The target was the twitching motility protein PilT from Cytophagia, or possibly one domain of it, and the binder was an 84-residue minibinder.

Target sequence: MLPILVDSSVWIAFINNQESRETTLLTDLLTEENTICTCPLIFQEVLDGIADNRDFERIKKNLETFDLLYAEPFTAAIEAANIYRLLRKNGVPMRKSNDCLIAYYAIFNNAYVLQKDGSFEQIAKYFPLKLL

Starting binder: SIVEEIKAFLKELLEKFKSGELTLSEVVKVVLKASEEIPDWSYDAILDALDELVDEFRGTDDGRFFQRAYFILLPIFAKRKRRQ

This is the structural model for those sequences.
């Protein structure tokens, strides 16, 4: 089974007990023996939103137990910028360059992305990004 | 301590999971029932116990069991706290 990179949008919704297709699927993935993974930016984005110190420490410790996808940091930054620039040249407005970096981590590590916001769907039109 | 009692209980559930007696979903239901029936087994104490077990068994399948239970229980406990 290929790794599944769960985007921060899904984690945040899940932690806040929001019901959606994506949070239901995450529950299913958690109850099955699937390879859930994360990357540095997703790790940061999830933790950024946690105000309570006890919740922060628990979520940090448990989230860091998932497999961490690797990419050489400067290469990842350059390739993410290349994704962003290609989309811009094709008239696709990107709200955040951060999504391009997450997409690069997924492409480089041959991982599926579970996402809620639809931003990655635009990237997938131009790059070999796999979406759940 | 309460946390140590909960950890021992969770380790027993792990063994039943590994033997196939319980699925992960059934483990979660057992934990939820214990939280309702045992007054000193607060939601925070259960999450603390899971957190300690995740750290203790980090990098193993046992650790992944406790981690998955932690994330499944987390939103359920959060919802129940708001109701109280």
């Amino acid at each position: 089974m290929l790794p599944i990179l769960v985007d921060s949008s899904v984690w945040i919704a899940f932690i806040n007990n929001q019901e959606s297709r994506e949070t239901t699927l995450l529950t299913d993935l958690l109850t099955e023996e699937n390879t859930i993974c994360t990357c540095p930016l997703i790790f940061q984005e999830v933790l950024d939103g946690i105000a309570d110190n006890r919740d922060f420490e628990r979520i940090k410790k448990n989230l860091e137990t998932f497999d961490l996808l690797y990419a050489e940091p400067f290469t990842a930054a350059i390739e993410a910028a290349n994704i962003y620039r290609l989309l811009r040249k094709n008239g696709v407005p990107m709200r955040k360059s951060n999504d391009c970096l997450i997409a690069y981590y997924a492409i480089f590590n041959n991982a599926y992305v579970l996402q809620k916001d639809g931003s990655f769907e635009q990237i997938a039109k131009y790059f070999p990004l796999k979406l759940l | 301590s309460i946390v140590e009692e909960i950890k021992a209980f969770l380790k027993e559930l792990l063994e039943k999971f590994k033997s196939g007696e319980l699925t992960l979903s059934e483990v979660v239901k057992v934990v939820l029932k214990a939280s309702e029936e045992i007054p000193d087994w607060s939601y925070d104490a259960i999450l603390d116990a899971l957190d300690e077990l995740v750290d203790e068994f980090r990098g193993t399948d046992d650790g992944r069991f406790f981690q998955r239970a932690y994330f499944i229980l987390l939103p359920i406990f959060a919802k129940r706290k708001r109701r109280q």

The site was mostly helical. It combined a hydrophobic patch (target W11, F14, I15, L30, I59, L63 and F66) with a polar stretch (target R54, R58, K61, N62, E64 and T65). Binder helix 4 covered the patch, while helix 3 and the following loop faced the polar stretch. All structures and binding changes here were computed by a model that rates predicted interfaces, and none was measured. Each mutant was compared with the parent sequence, meaning the best design up to that point.

## Mutant 1: Y70S

Binder Y70, in helix 4, rested against target R58 and N62. With serine there, computed binding went down and the change was dropped. The model could not place the mutant reliably, probably because serine is too small to cover the surface the ring had covered.

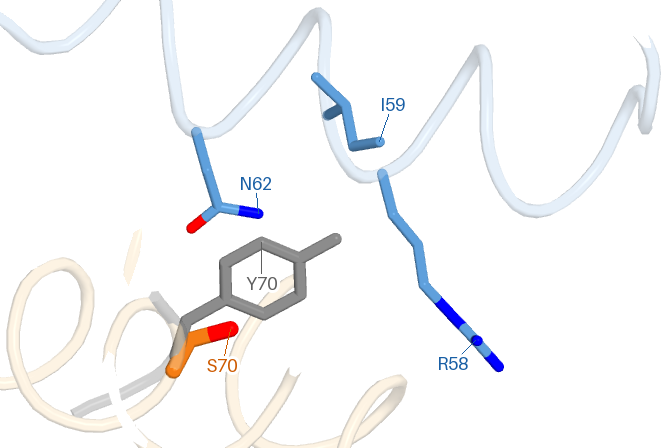
Y70S overlaid on the parent's pose near target R58, I59 and N62, with the old side chain gray, the new one orange and target residues blue. In every panel, a dashed line is a polar contact in that particular model; the text follows the consensus of the predictions, so the two can differ.

## Mutant 2: V27T and D48E

Binder V27, in helix 2, had no consistent contact with the target, while D48, in helix 3, formed a salt bridge with target R58. The pair was predicted to be tolerated, without displacing the parent. T27 stayed out of the interface and E48 paired with target R54 instead. Binder D44 lost its hold on R54 and L47 its contact with R58, so the contacts seemed to be reshuffled for no net gain.

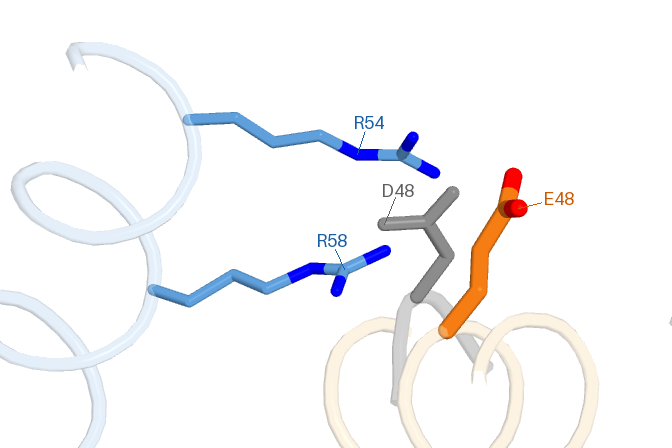
D48E beside target R54 and R58.

## Mutant 3: R58L

The binder's own R58, in the loop after helix 3, lay against target E64 and formed a salt bridge with it. The leucine mutant underperformed in silico and was set aside. Its binding mode was uncertain, but a greasy side chain may be a poor fit for this polar edge.

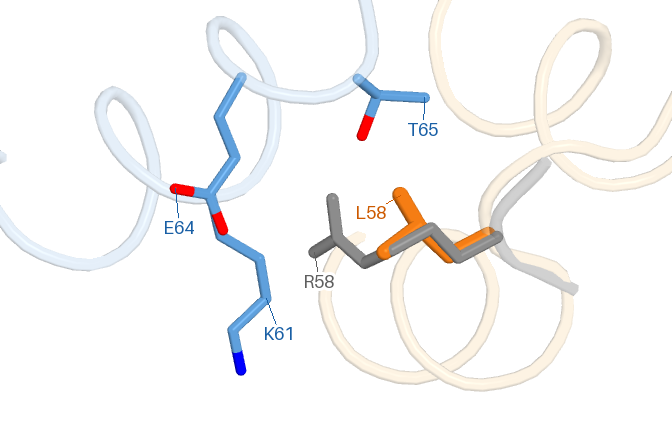
Binder R58L overlaid on the parent's pose near target K61, E64 and T65.

## Mutant 4: D55L

Binder D55, in helix 3, only grazed target K61. Leucine was predicted to be damaging and was not kept. No dependable complex emerged, and so faint a contact hardly explains the loss, though an acid may suit the lysine's surroundings better.

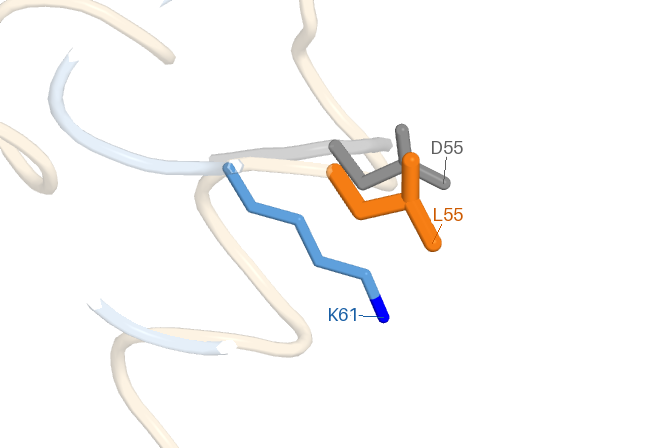
Binder D55L next to target K61.

## Mutant 5: D48E

This time the aspartate that paired with target R58 was lengthened on its own. Computed binding stayed level, and the parent stood. E48 kept the salt bridge, although binder D44 and L47 lost some contact with the target arginines and R68 lost its hydrogen bond to the target N34 backbone. Either acid apparently fitted here.

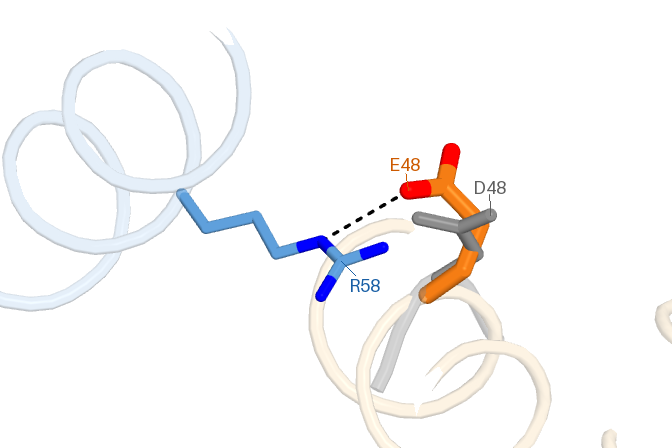
D48E alongside target R58.

## Mutant 6: L32E and Y70F

Binder L32, in helix 2, lay outside the interface, and Y70 leaned on target R58 and N62. This mutant outperformed the parent in silico and replaced it. F70 touched the same residues, so the hydroxyl looked dispensable, and E32 made no lasting target contact. The contacts did not explain the gain, and neither change could be credited alone.

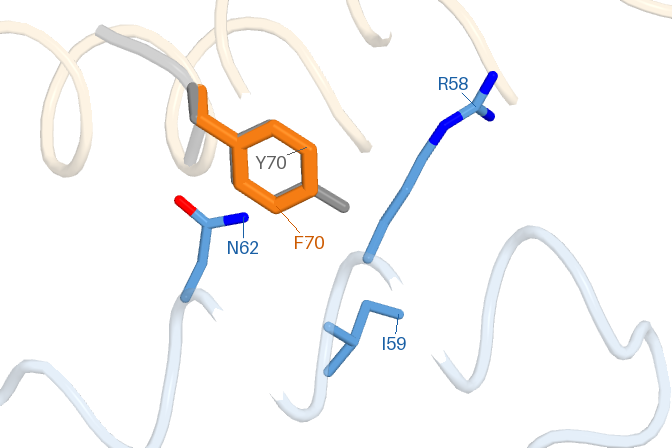
Y70F among target R58, I59 and N62.

## Mutant 7: F71L

Binder F71, in helix 4, nestled among target W11, L30, N62, L63 and F66. Leucine was predicted to be tolerated, but was not adopted. It kept those neighbors except L63. Binder Q67 gained contact with target N62 and K79 with N17, while D51 and V54 lost theirs with N62. A smaller hydrophobic side chain seemed to fill the patch adequately.

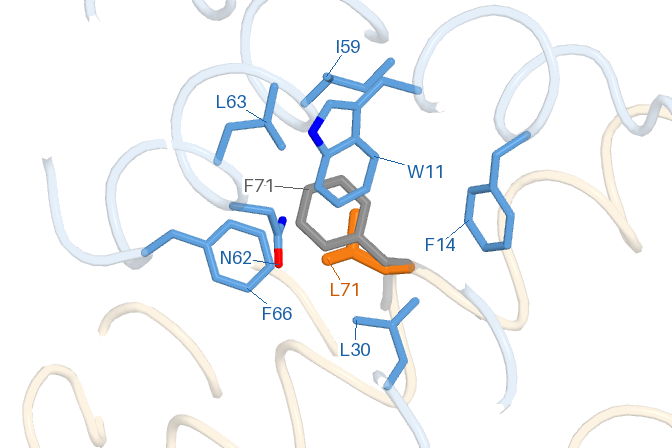
F71L surrounded by target W11, F14, L30, I59, N62, L63 and F66.

## Mutant 8: K81N

Binder K81, late in helix 4, formed a salt bridge with target D55 but also sat near the like charge of target R58. Computed binding was essentially unchanged, so the lysine stayed. N81 had no regular target partner, and losing an attraction and a repulsion together may have evened out.

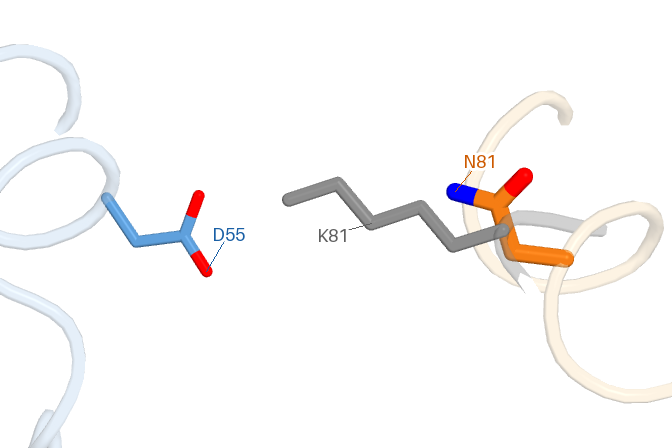
K81N near target D55.

## Mutant 9: V54T

Binder V54, in helix 3, sat against target N62. Threonine was predicted to be advantageous and entered the parent sequence. T54 hydrogen bonded to N62 and also touched target T65, while binder Q67 picked up contact with N62 and F70 with I59. Threonine is shaped much like valine, so it probably kept the fit while giving the asparagine a polar partner.

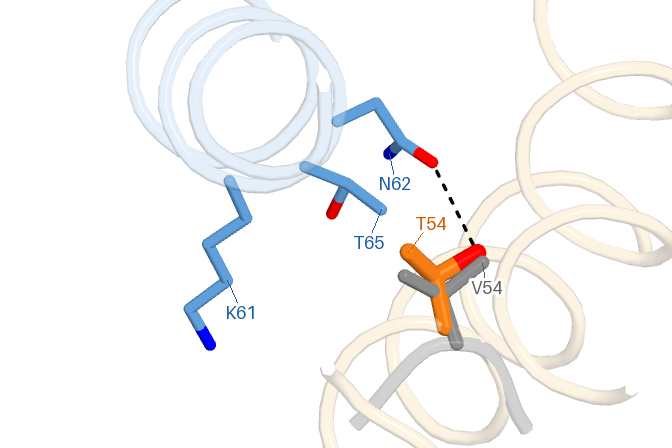
V54T with target K61, N62 and T65.

## Mutant 10: R68N

In the current parent, binder R68 stretched from helix 4 across target L30 and E33. Asparagine sent computed binding sharply down and was discarded. The model found no convincing docking arrangement. Arginine offers a long aliphatic stem for the leucine and a positive tip for the acidic loop, and asparagine likely supplied neither.

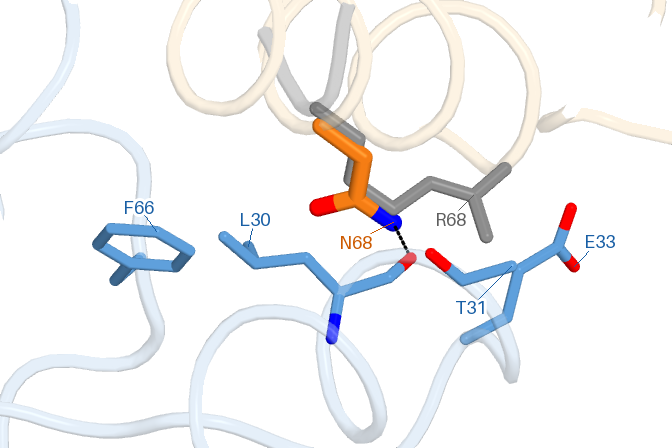
R68N near target L30, T31, E33 and F66.

## Mutant 11: R58S and R68Q

Binder R58 held target E64 by a salt bridge and T65 by a hydrogen bond, while R68 lay over target L30 and E33. The double mutant underperformed heavily in silico and was dropped. Its placement was unresolved. The earlier asparagine result made position 68 a suspect, but serine at 58 could have contributed.

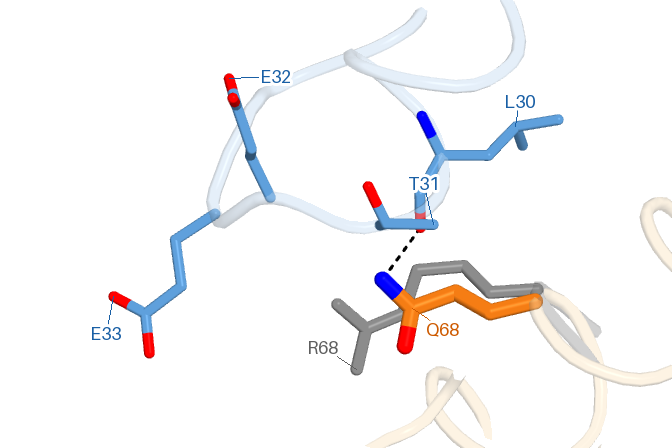
R68Q near target L30, T31, E32 and E33.

## Mutant 12: D51E

Binder D51, in helix 3, touched target R58, formed a salt bridge with K61 and hydrogen bonded to N62. Glutamate made no real difference to computed binding and was not retained. It kept the R58 and K61 interactions but lost the bond to N62. Binder Q67 took over from binder R58 in hydrogen bonding to target T65, so the exchanges may have balanced.

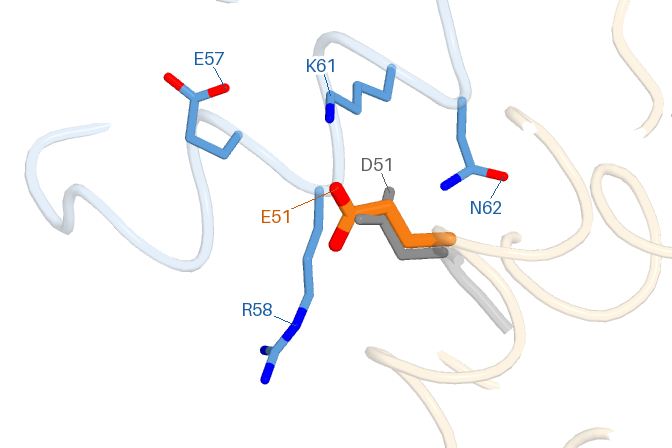
D51E among target E57, R58, K61 and N62.

## Mutant 13: D51E and R58D

The same glutamate replaced D51, the partner of target R58, K61 and N62, and an aspartate replaced binder R58, the partner of target E64 and T65. Together they were predicted to be tolerated, leaving the parent in place. E51 still touched target R58 and K61, and D58 touched T65, but both salt bridges were gone. Binder Q67 and R68 gained hydrogen bonds to target T65 and the E32 backbone. The bridge to E64 thus looked optional, and the earlier leucine may have suffered more from being nonpolar.

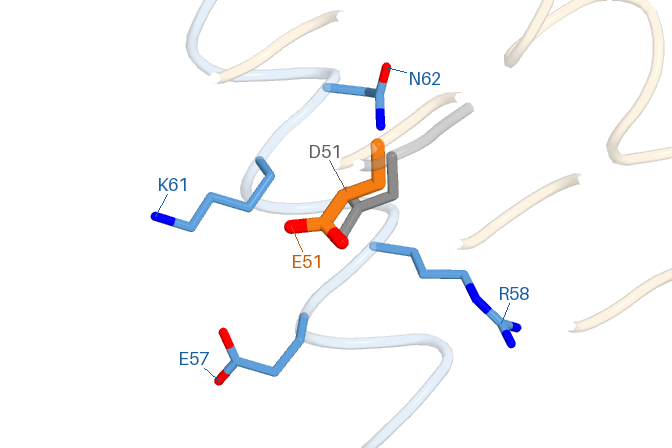
D51E with target E57, R58, K61 and N62 around it.

## Mutant 14: D51T

Binder D51, with its links to target R58, K61 and N62, was next changed to threonine. Computed binding went up by a large margin, making this the new parent. T51 kept the hydrogen bond to N62 and lay against K61, without the salt bridge or the contact with target R58. A compact, neutral side chain may be cheaper to bury here than either acid. Binder Q67 again bonded to target T65, but that had also happened with glutamate, so it was unlikely to explain the gain.

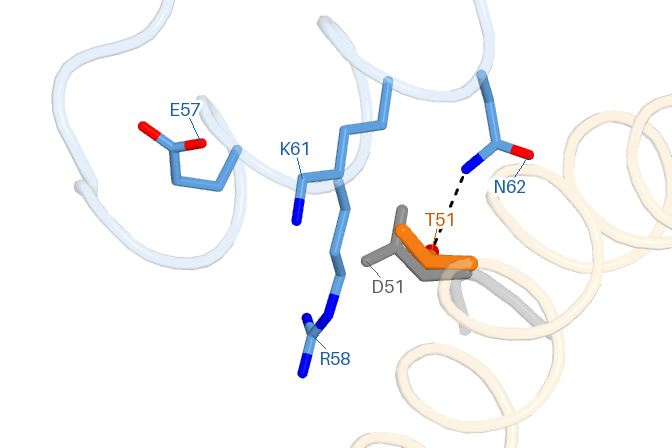
D51T facing target E57, R58, K61 and N62.

## Mutant 15: F70A and P75L

In helix 4, binder F70 covered target R58, I59 and N62, and P75 met target F14 and N17. The combination was predicted to be severely damaging and went no further. No trustworthy complex was obtained. Losing the ring echoed Y70S, though leucine could also have crowded F14 or altered the helix shape.

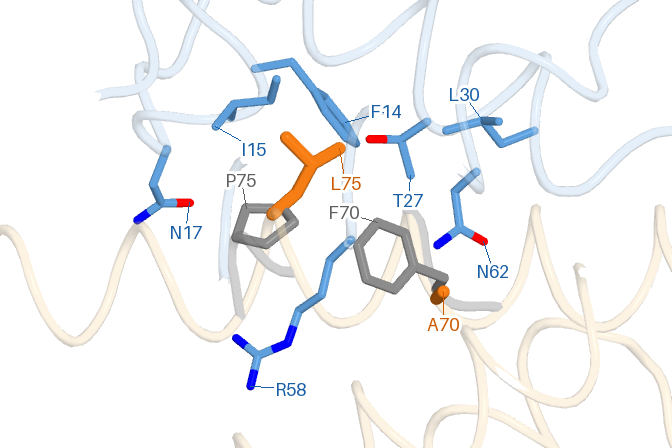
F70A and P75L overlaid on the parent's pose near target F14, I15, N17, L30, R58 and N62.

## Mutant 16: D48E and K79R

Binder D48 now formed salt bridges with target R54 and R58, and K79, in helix 4, touched target N17. Computed binding fell steeply, and both changes were left behind. The model did not settle on a binding mode. D48E had been tolerated earlier, which cast suspicion on the bulkier arginine at 79, but the parent had since changed and K79R was never tried alone.

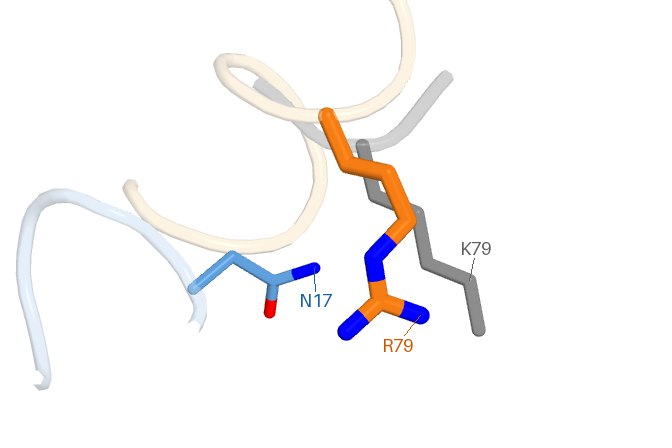
K79R overlaid on the parent's pose beside target N17.

## Mutant 17: D48R

This change reversed the charge of binder D48, the partner of target R54 and R58. The mutant performed on a par with the parent in silico and was not taken forward. R48 merely brushed target R58, and binder D44 lost contacts with both arginines while T51 gained one with R58. The salt bridges at 48 apparently added little, perhaps because they were exposed to solvent.

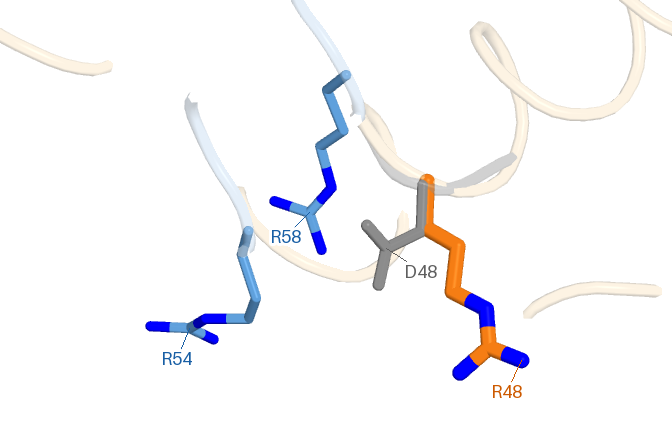
D48R next to target R54 and R58.

## Mutant 18: Q67W and I72W

In helix 4, binder Q67 hydrogen bonded to target T65 and the N62 backbone and touched F66, while I72 rested on target L30 and T31. The tryptophan pair underperformed badly in silico and was rejected. Its position on the target was uncertain. Crowding or the loss of glutamine's hydrogen bonds could have been responsible, and the two changes could not be separated.

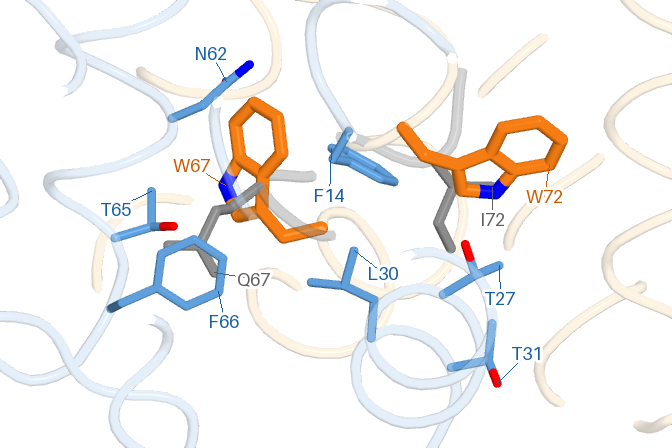
Q67W and I72W near target F14, L30, T31, N62, T65 and F66.

## Mutant 19: I72V and R83E

Binder I72 contacted target L30 and T31, whereas R83, at the end of helix 4, had no stable target contact. This pair was predicted to be advantageous and was kept. V72 touched only L30, and E83 remained clear of the target. A slightly easier fit or the altered charge might have helped, but the contacts did not show why.

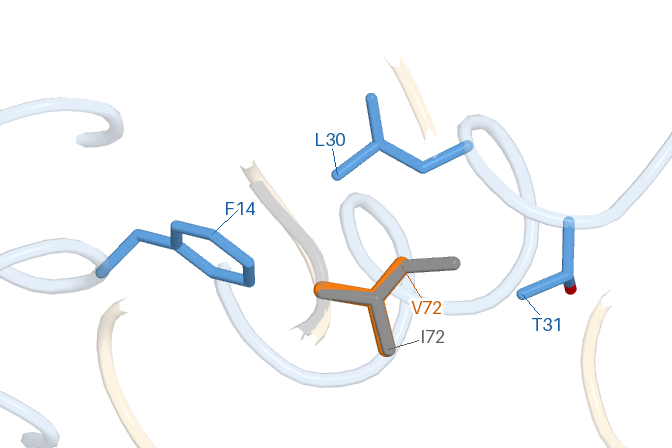
I72V beside target F14, L30 and T31.

## What this target wants from a binder

The best design was mutant 19, carrying L32E, D51T, V54T, Y70F, I72V and R83E. It far outperformed the starting binder in silico, and its interface was predicted with confidence.

Final binder: SIVEEIKAFLKELLEKFKSGELTLSEVVKVVEKASEEIPDWSYDAILDALTELTDEFRGTDDGRFFQRAFFVLLPIFAKRKREQ

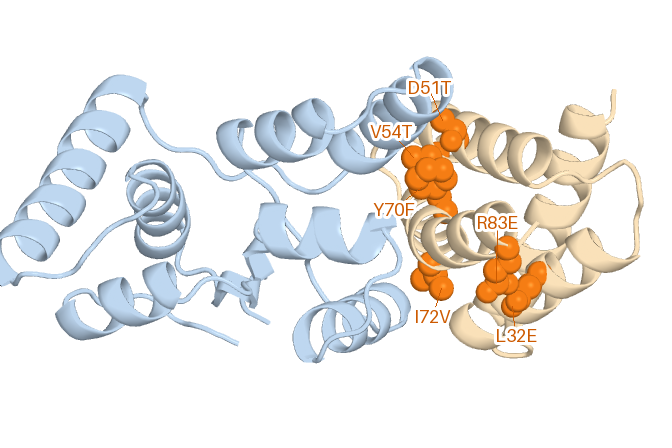
The final complex, with the target pale blue, the binder pale orange and side chains that differ from the start as orange spheres.

The predictions favored small, neutral hydrogen bonders around target N62. Threonine at binder 51 and at 54 each raised computed binding on its own, with 51 giving the larger gain. Binder Q67 added hydrogen bonds to the N62 backbone and T65.

Along helix 4, they favored an aromatic ring at binder 70, phenylalanine or leucine at 71 in the hydrophobic patch, and a modest aliphatic residue at 72. Arginine at 68 seemed important for spanning target L30 and the adjacent loop. Binder L74 and P75 covered target I15, I59 and F14 in the final model, though neither was tested alone.

Individual salt bridges mattered less in the predictions, since those at binder 48, 51, 58 and 81 could each be lost without a computed penalty. Binder D44 paired with target R54 and R58 but was never varied.

The predictions argued against shrinking binder 70 or 68, and against leucine at the polar positions 55 and 58. Tryptophans at 67 and 72, leucine at 75 and arginine at 79 also called for caution, although each appeared only in a damaging pair.